The target was a ubiquitin-conjugating enzyme E2 from Chloropicon.

Target sequence: MANIPRSFRLLEELERAEKGQVDGTISYGLDQEDDVNLVHWVASIMDRNGDLHSLKLECSPEYPNKPPKVYFTPRIDNKHVLPDGQVNTNFWMIKDWNSSYSIEKLLKAIRDNIILGRRM

Starting nanobody, numbered sequentially along the chain: QVQLQESGGGLVQAGGSLRLSCAASGRTSGIKARGWFRQAPGKEREFVAAIIINLGITYDADSVKGRFAISRDNAKNTVYLQMNSLKPEDTAVYYCAASDSYLPVDDYESYKYWGQGTQVTVSS

This is the structural model for those sequences.
């Protein structure tokens, strides 16, 4: 089975976001229009009140074999968010990253576990 | 509707160079990728090179890497294929193509619009 090149994978993810084929509470795209290496991304996640939380992601040359680095900008107070706004690499989806995961899937996990939280 | 027209093909000696052009007309604002493919007699159409229009990212087939370069002129709505160090095995009909999707850039089935092709013949 042939591996898909990093740029093909990221362009597919970009196209999904541009065509609105992602979860309605999530948006993402390139930070700069001329980022030929597809490294710097921006995202927004909507919370229960309709407020938007802004994030930045960095996709290394090893993406999707390695997860993006993710930052809340500005930071939020949460046990999974470091003082500089970075989502802790011990967060389960980052810790147990799978190359089949995507930017959308990671943002949904962050939405569900960090922004919205689980309550009983 | 998008129309594509190739030019610049011809006969050239091995080691020589050619530059192919592909002008696009019509409703081009939705085009995400432009590419070049080629087909030699008895063979399947094969990917040569592609460019993502809004990002400038280029892709080259391994068989032409270092010898061919795709580029574009936004003002003329034209893409080019510079072909250097030509070999007899580069002899083929060269087709330009355009897609309203980014991916996959090397799969001819992803390209919606095609030119009629231009013959490139490299003599030994």
């Amino acid at each position: 089975m042939a591996n898909i090149p990093r740029s093909f994978r990221l362009l597919e993810e970009l196209e999904r976001a541009e065509k609105g084929q992602v979860d309605g509470t999530i948006s993402y795209g390139l930070d700069q229009e001329d980022d030929v290496n597809l490294v710097h991304w921006v995202a927004s996640i909507m919370d229960r009140n309709g407020d938007l939380h802004s994030l930045k992601l960095e996709c290394s040359p090893e993406y999707p074999n390695k997860p993006p680095k993710v930052y809340f900008t500005p930071r939020i107070d949460n046990k999974h968010v470091l003082p500089d706004g970075q989502v802790n690499t011990n967060f389960w989806m980052i810790k147990d990253w799978n190359s089949s995961y995507s930017i959308e899937k990671l943002l949904k996990a962050i939405r569900d576990n960090i922004i919205l939280g689980r309550r009983m | 509707q998008v129309q594509l027209q190739e030019s610049g093909g011809g006969l050239v000696q091995a080691g020589g160079s050619l530059r192919l052009s592909c002008a696009a007309s019509g409703r081009t604002s939705g085009i995400k990728a432009r590419g070049w493919f080629r087909q030699a007699p008895g063979k399947e159409r094969e990917f040569v090179a592609a460019i993502i229009i809004n990002l400038g990212i280029t892709y080259d087939a391994d068989s032409v890497k270092g010898r061919f370069a795709i580029s574009r002129d936004n003002a003329k709505n034209t893409v080019y294929l510079q072909m250097n160090s030509l070999k007899p095995e580069d002899t083929a009909v060269y087709y330009c193509a355009a897609s309203d999707s980014y991916l996959p850039v090397d799969d001819y089935e992803s390209y919606k619009y095609w030119g009629q092709g231009t013959q490139v013949t490299v003599s030994s």

All structures and effects on binding described here were computed, not measured.

In the first round, L103W was predicted to weaken association with the target greatly relative to the starting sequence. The binder's L103, in CDR3, had rested against target helix residues F8, L11 and E12. With tryptophan there, the nanobody could not be placed reliably. The indole ring may have been too large for a space that suited leucine.

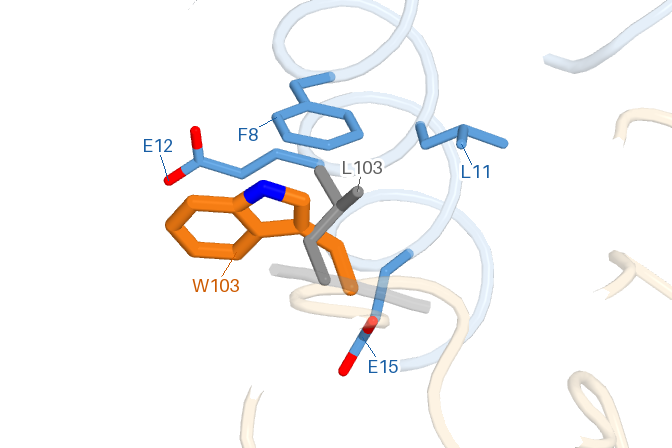
L103W is shown near target F8, L11, E12 and E15, with the old side chain gray, the new one orange and the target's residues blue. Only one of the repeated predictions is pictured each time, with dashes for its possible hydrogen bonds; the text goes by what most predictions agree on, which may be fewer bonds.

According to the model, P104Y probably enhanced recognition of the target. The CDR3 proline had made no steady contact, whereas the tyrosine lay against target F8, plausibly adding favorable contact between aromatic rings. Other binder residues shifted too: L103 gained target E15, L55 exchanged L30 for D34, and I52 and I57 lost L11 and L38, respectively. The P104Y variant became the parent sequence.

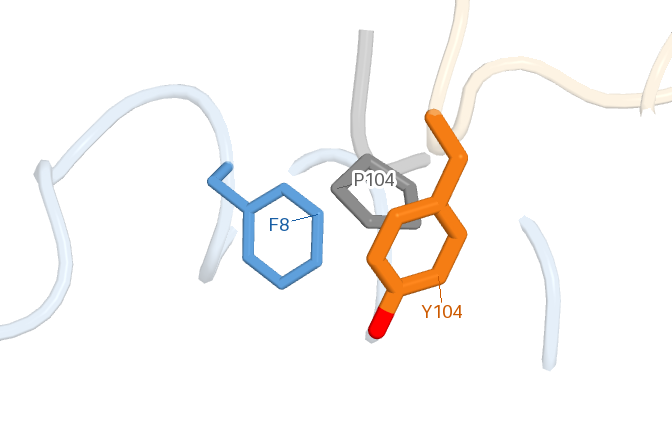
P104Y is shown with target F8.

With L103F, binding was expected to decrease sharply relative to the parent sequence. The leucine had been nestled among target F8, L11, E12 and E15, but the variant had no dependable binding geometry. Phenylalanine is also hydrophobic, so its flat, rigid shape or greater bulk was the likelier problem.

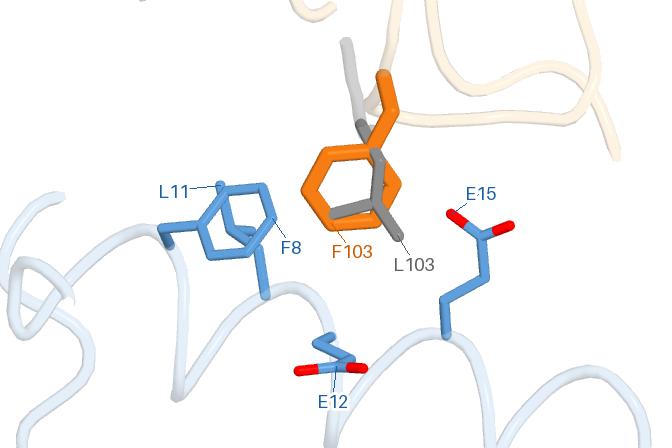
L103F is shown with target F8, L11, E12 and E15.

Introducing L55H lowered the binder's predicted affinity substantially. In the parent sequence, this CDR2 leucine touched D34 and L38 in a target loop. The variant's position on the target was uncertain, although a polar imidazole ring would plausibly be a poorer neighbor for L38 than an aliphatic side chain.

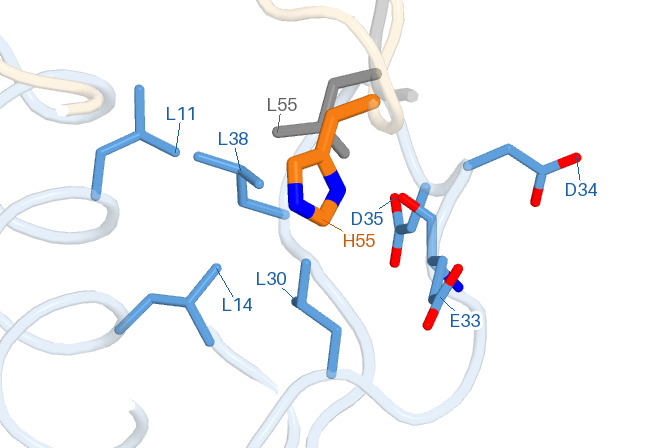
L55H is shown with target L11, L14, L30, E33, D34, D35 and L38.

Relative to the parent sequence, L103G greatly weakened the modelled association. Glycine removed the side chain that had met target F8, L11, E12 and E15, and no convincing complex emerged. Together with the aromatic substitutions, this suggested that the site needed to be filled, and by something of about leucine's size and shape.

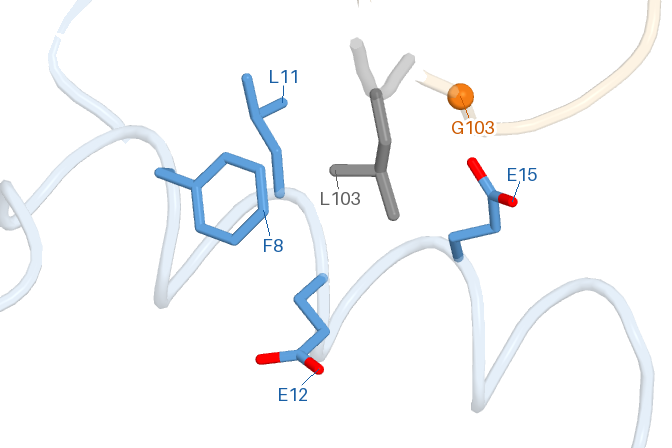
L103G, laid onto the earlier design's pose, is shown with target F8, L11, E12 and E15.

In the next round, the model indicated that Y104I probably impaired recognition. Where the binder's tyrosine had lain against target F8, isoleucine only grazed it. Hydrophobicity alone thus seemed insufficient, and the reach and broad face of the ring probably mattered. The parent sequence kept Y104.

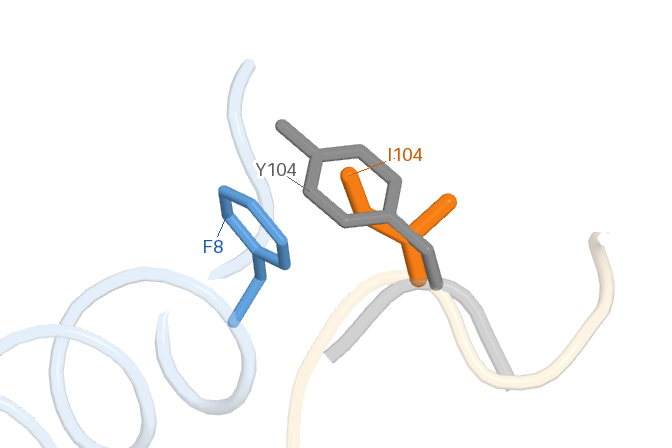
Y104I is shown with target F8.

For the Y102K variant, binding was expected to fall far below that of the parent sequence. Y102, in CDR3, had lain along target helix residues L11, L14, E15 and E18, hydrogen bonding to E18 and, through the backbone, to E15. Lysine might seem a natural partner for glutamates, yet it yielded no credible arrangement. Positive charge apparently could not replace the tyrosine's fit.

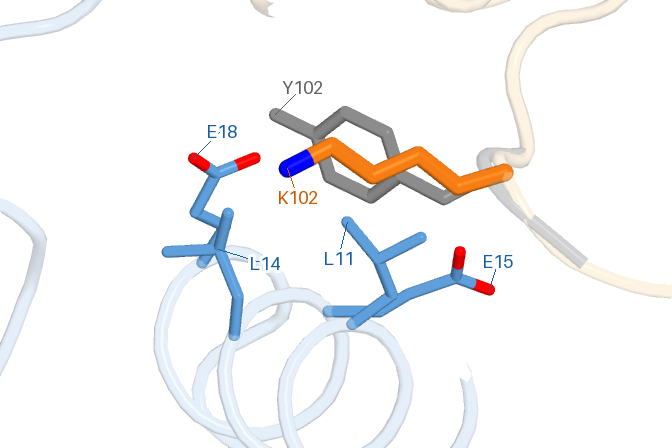
Y102K, laid onto the earlier design's pose, is shown with target L11, L14, E15 and E18.

Introducing L55Y+I57M+Y102F+L103Y sharply lowered predicted affinity. These mutations altered both the CDR3 pair on the target helix and the CDR2 residues L55, beside target D34 and L38, and I57, which only brushed target L11 and V36. The complex could not be modelled with confidence. An aromatic residue at 103 had already fared badly, but the loss could not be assigned to any one mutation.

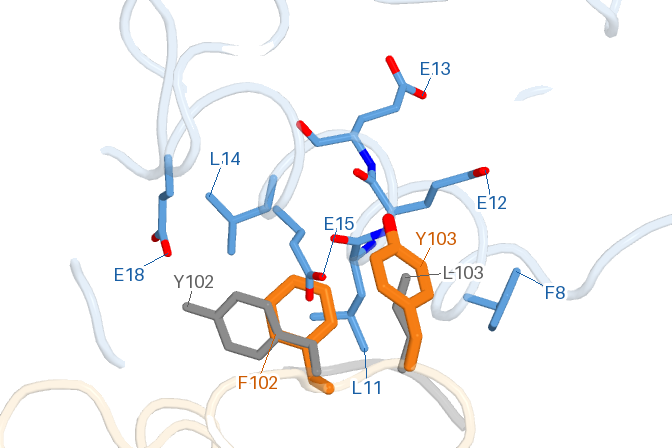
L103Y and Y102F, laid onto the earlier design's pose, are shown with target F8, L11, E12, E13, L14, E15 and E18.

Compared with the parent sequence, Y102G was computed to weaken the association severely, and it left the binding geometry unresolved. Glycine can still form backbone hydrogen bonds, but has no side chain to cover target L11 and L14 or reach E18. It may also have made CDR3 more flexible.

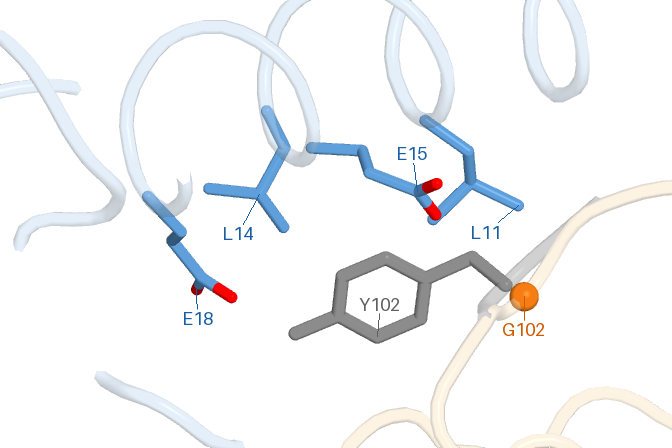
Y102G, laid onto the earlier design's pose, is shown with target L11, L14, E15 and E18.

According to the model, Y102F alone probably impaired recognition to a large degree. This mutation kept the ring and removed only the hydroxyl group, yet no reliable placement was found. The result pointed to the hydrogen bond with target E18 as an important part of the tyrosine's contribution, since a hydroxyl can satisfy a carboxylate and a bare ring cannot.

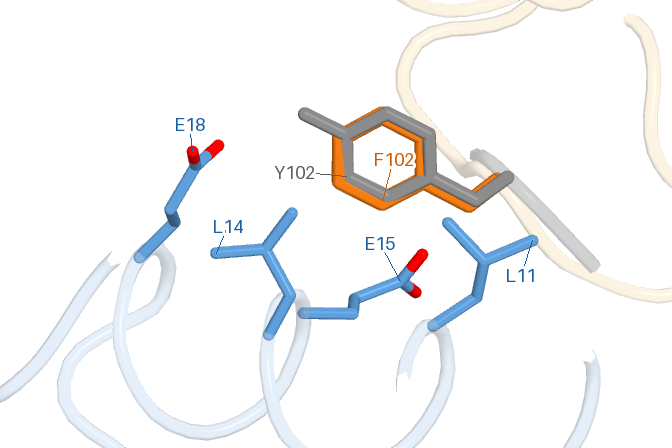
Y102F is shown with target L11, L14, E15 and E18.

With Y102W, binding was expected to drop steeply from that of the parent sequence, and the nanobody's position was again uncertain. Tryptophan offers both an aromatic surface and a hydrogen bond donor, but it is wider than tyrosine and holds its donor elsewhere. It probably could not fit against target L11 and L14 while also reaching E18.

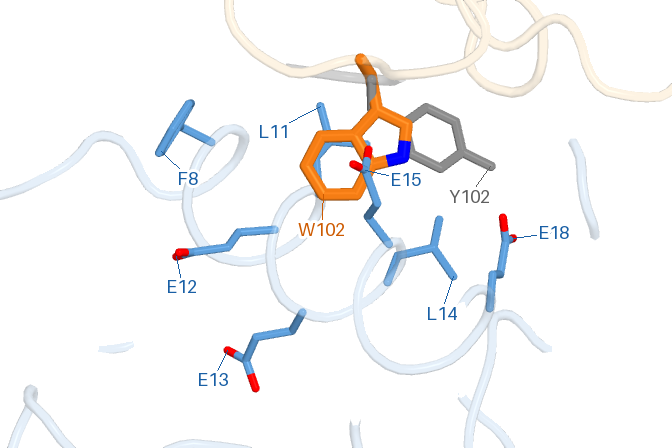
Y102W, laid onto the earlier design's pose, is shown with target F8, L11, E12, E13, L14, E15 and E18.

Introducing Y59W lowered predicted affinity considerably. In the parent sequence this CDR2 tyrosine only skimmed target L11, whereas tryptophan pressed against both F8 and L11. The binder's L55 and I57 also regained target L30 and L38, respectively, but L103 lost its contact with F8. The larger ring may have competed with L103 for the same surface, so that added contacts came at the cost of a more valuable one.

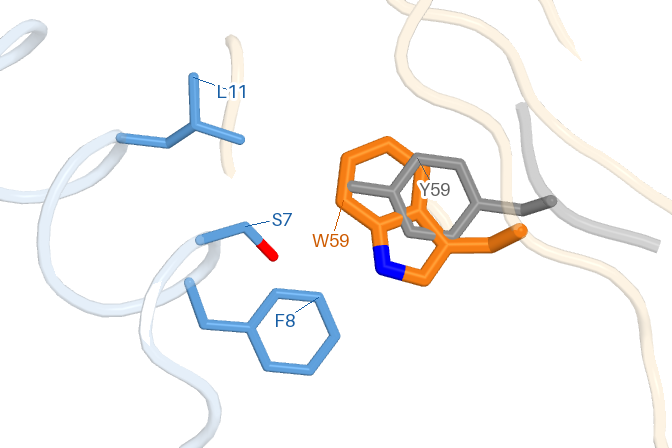
Y59W is shown with target S7, F8 and L11.

Relative to the parent sequence, N54H+Y59W+S101H+Y104N greatly weakened the predicted association. The binder's N54 had made only glancing contact with target E33 and D34, but S101 had hydrogen bonded to E15 and Y104 had covered F8. No trustworthy complex was obtained. Because Y59W had been unfavorable alone, the result said little about the other mutations individually.

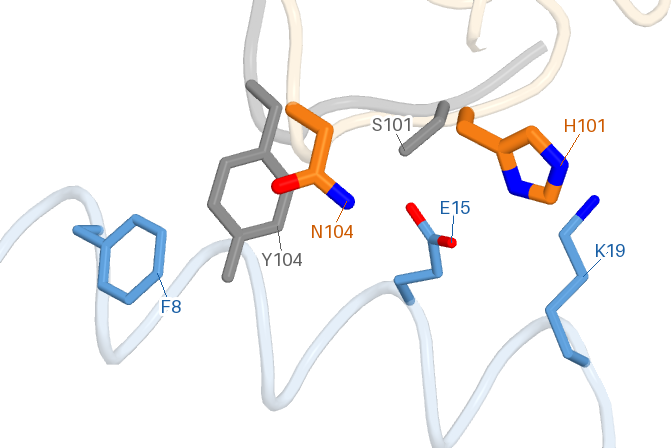
S101H and Y104N are shown with target F8, E15 and K19.

The model indicated that Y59W+S101W+Y102D+Y104L probably impaired recognition severely. This set also included Y59W and replaced the CDR3 side chains that met target F8, E15 and E18, leaving no well-defined binding mode. Aspartate at 102 would bring negative charge close to the target's glutamates, but that was only one of several possible causes.

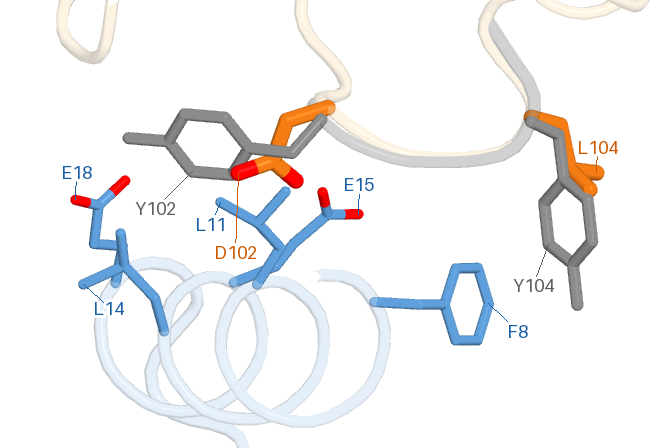
Y102D and Y104L, laid onto the earlier design's pose, are shown with target F8, L11, L14, E15 and E18.

With K32R, binding was expected to increase relative to the parent sequence. The CDR1 lysine had formed a salt bridge with target E18. Arginine preserved it and also lay against target K19, despite their like charges. The binder's D100 gained a backbone hydrogen bond to K19, while L103 lost contact with E15. The broader guanidinium group probably supplied enough extra contact to outweigh any repulsion, and K32R joined the parent sequence.

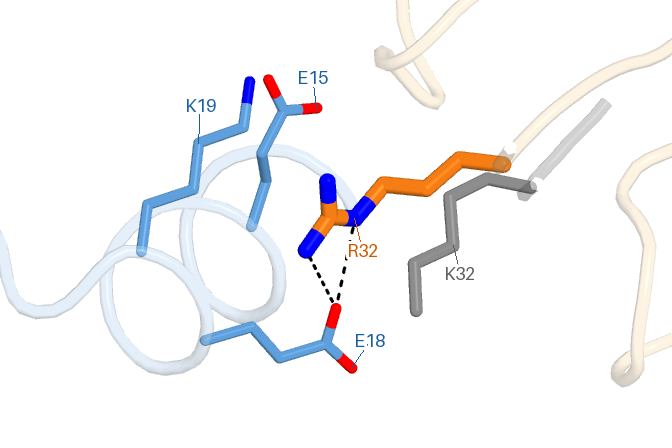
K32R is shown with target E15, E18 and K19.

Introducing S29D+N54R+L55P+D107N raised predicted affinity. Binder positions 29 and 107 made no steady contact before or after. In CDR2, R54 settled against target E33, which asparagine had scarcely reached, although no salt bridge was seen. P55 retained leucine's contacts with target D34 and L38 and added L30, D35 and V36, while the binder's I52 and I57 recovered L11 and L38, respectively. Proline may have shaped CDR2 to fit this acidic, partly hydrophobic loop, but no mutation was tested separately. All four were carried into the parent sequence.

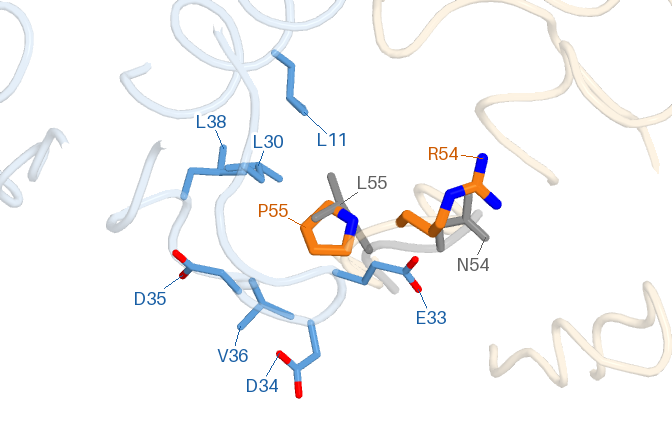
L55P and N54R are shown with target L11, L30, E33, D34, D35, V36 and L38.

Relative to this parent sequence, Y102N was predicted to weaken the association greatly. Asparagine kept the backbone hydrogen bond to target E15, but lost the hydrogen bond to E18 and the close packing along L11, L14, E15 and E18. A short polar side chain apparently could not span the site, and the backbone interaction alone did not compensate.

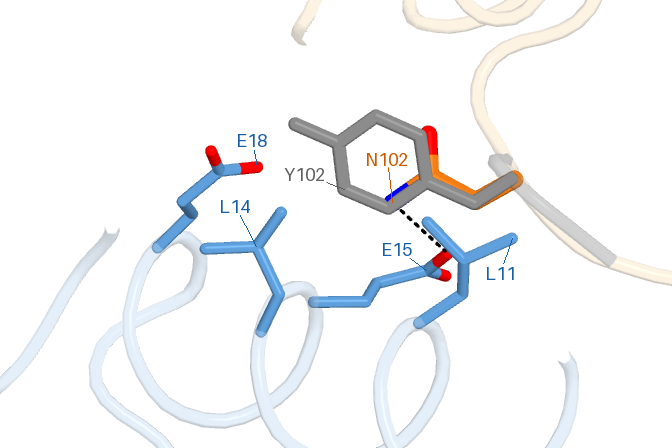
Y102N is shown with target L11, L14, E15 and E18.

The best design therefore carried S29D+K32R+N54R+L55P+P104Y+D107N. It had a confidently modelled interface and was predicted to bind far better than the starting nanobody.

Final sequence: QVQLQESGGGLVQAGGSLRLSCAASGRTDGIRARGWFRQAPGKEREFVAAIIIRPGITYDADSVKGRFAISRDNAKNTVYLQMNSLKPEDTAVYYCAASDSYLYVDNYESYKYWGQGTQVTVSS

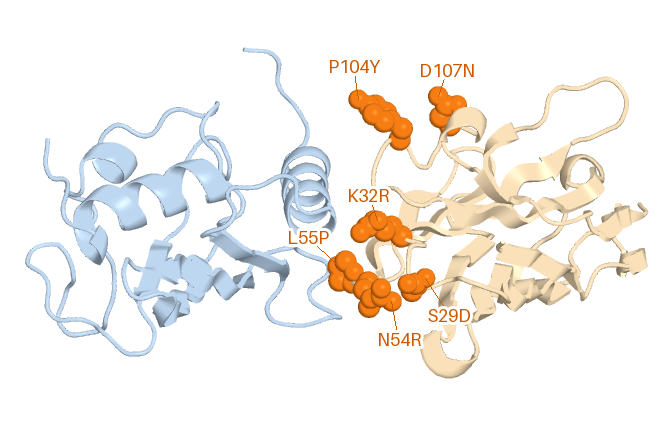
The final complex is shown with the target pale blue, the binder pale orange and the side chains that differ from the start as orange spheres.

Overall, the predictions favored a binder whose CDR3 closely matched the target helix from F8 to K19. Binder position 102 called for tyrosine, with a ring to cover target L11 and L14 and a hydroxyl for E18. Position 103 called for leucine against target F8, L11 and E12, and position 104 did best with tyrosine against F8. The binder's S101 and D100 added hydrogen bonds to target E15 and K19, and arginine was preferred to lysine at 32 as a partner for E18. In CDR2, I52 met target L11, while R54, P55 and I57 engaged the stretch from L30 to L38, with R54 and P55 supported only as part of a group. The predictions disfavored every tested replacement of Y102, aromatic residues or glycine at 103, isoleucine at 104, histidine at 55 and tryptophan at 59.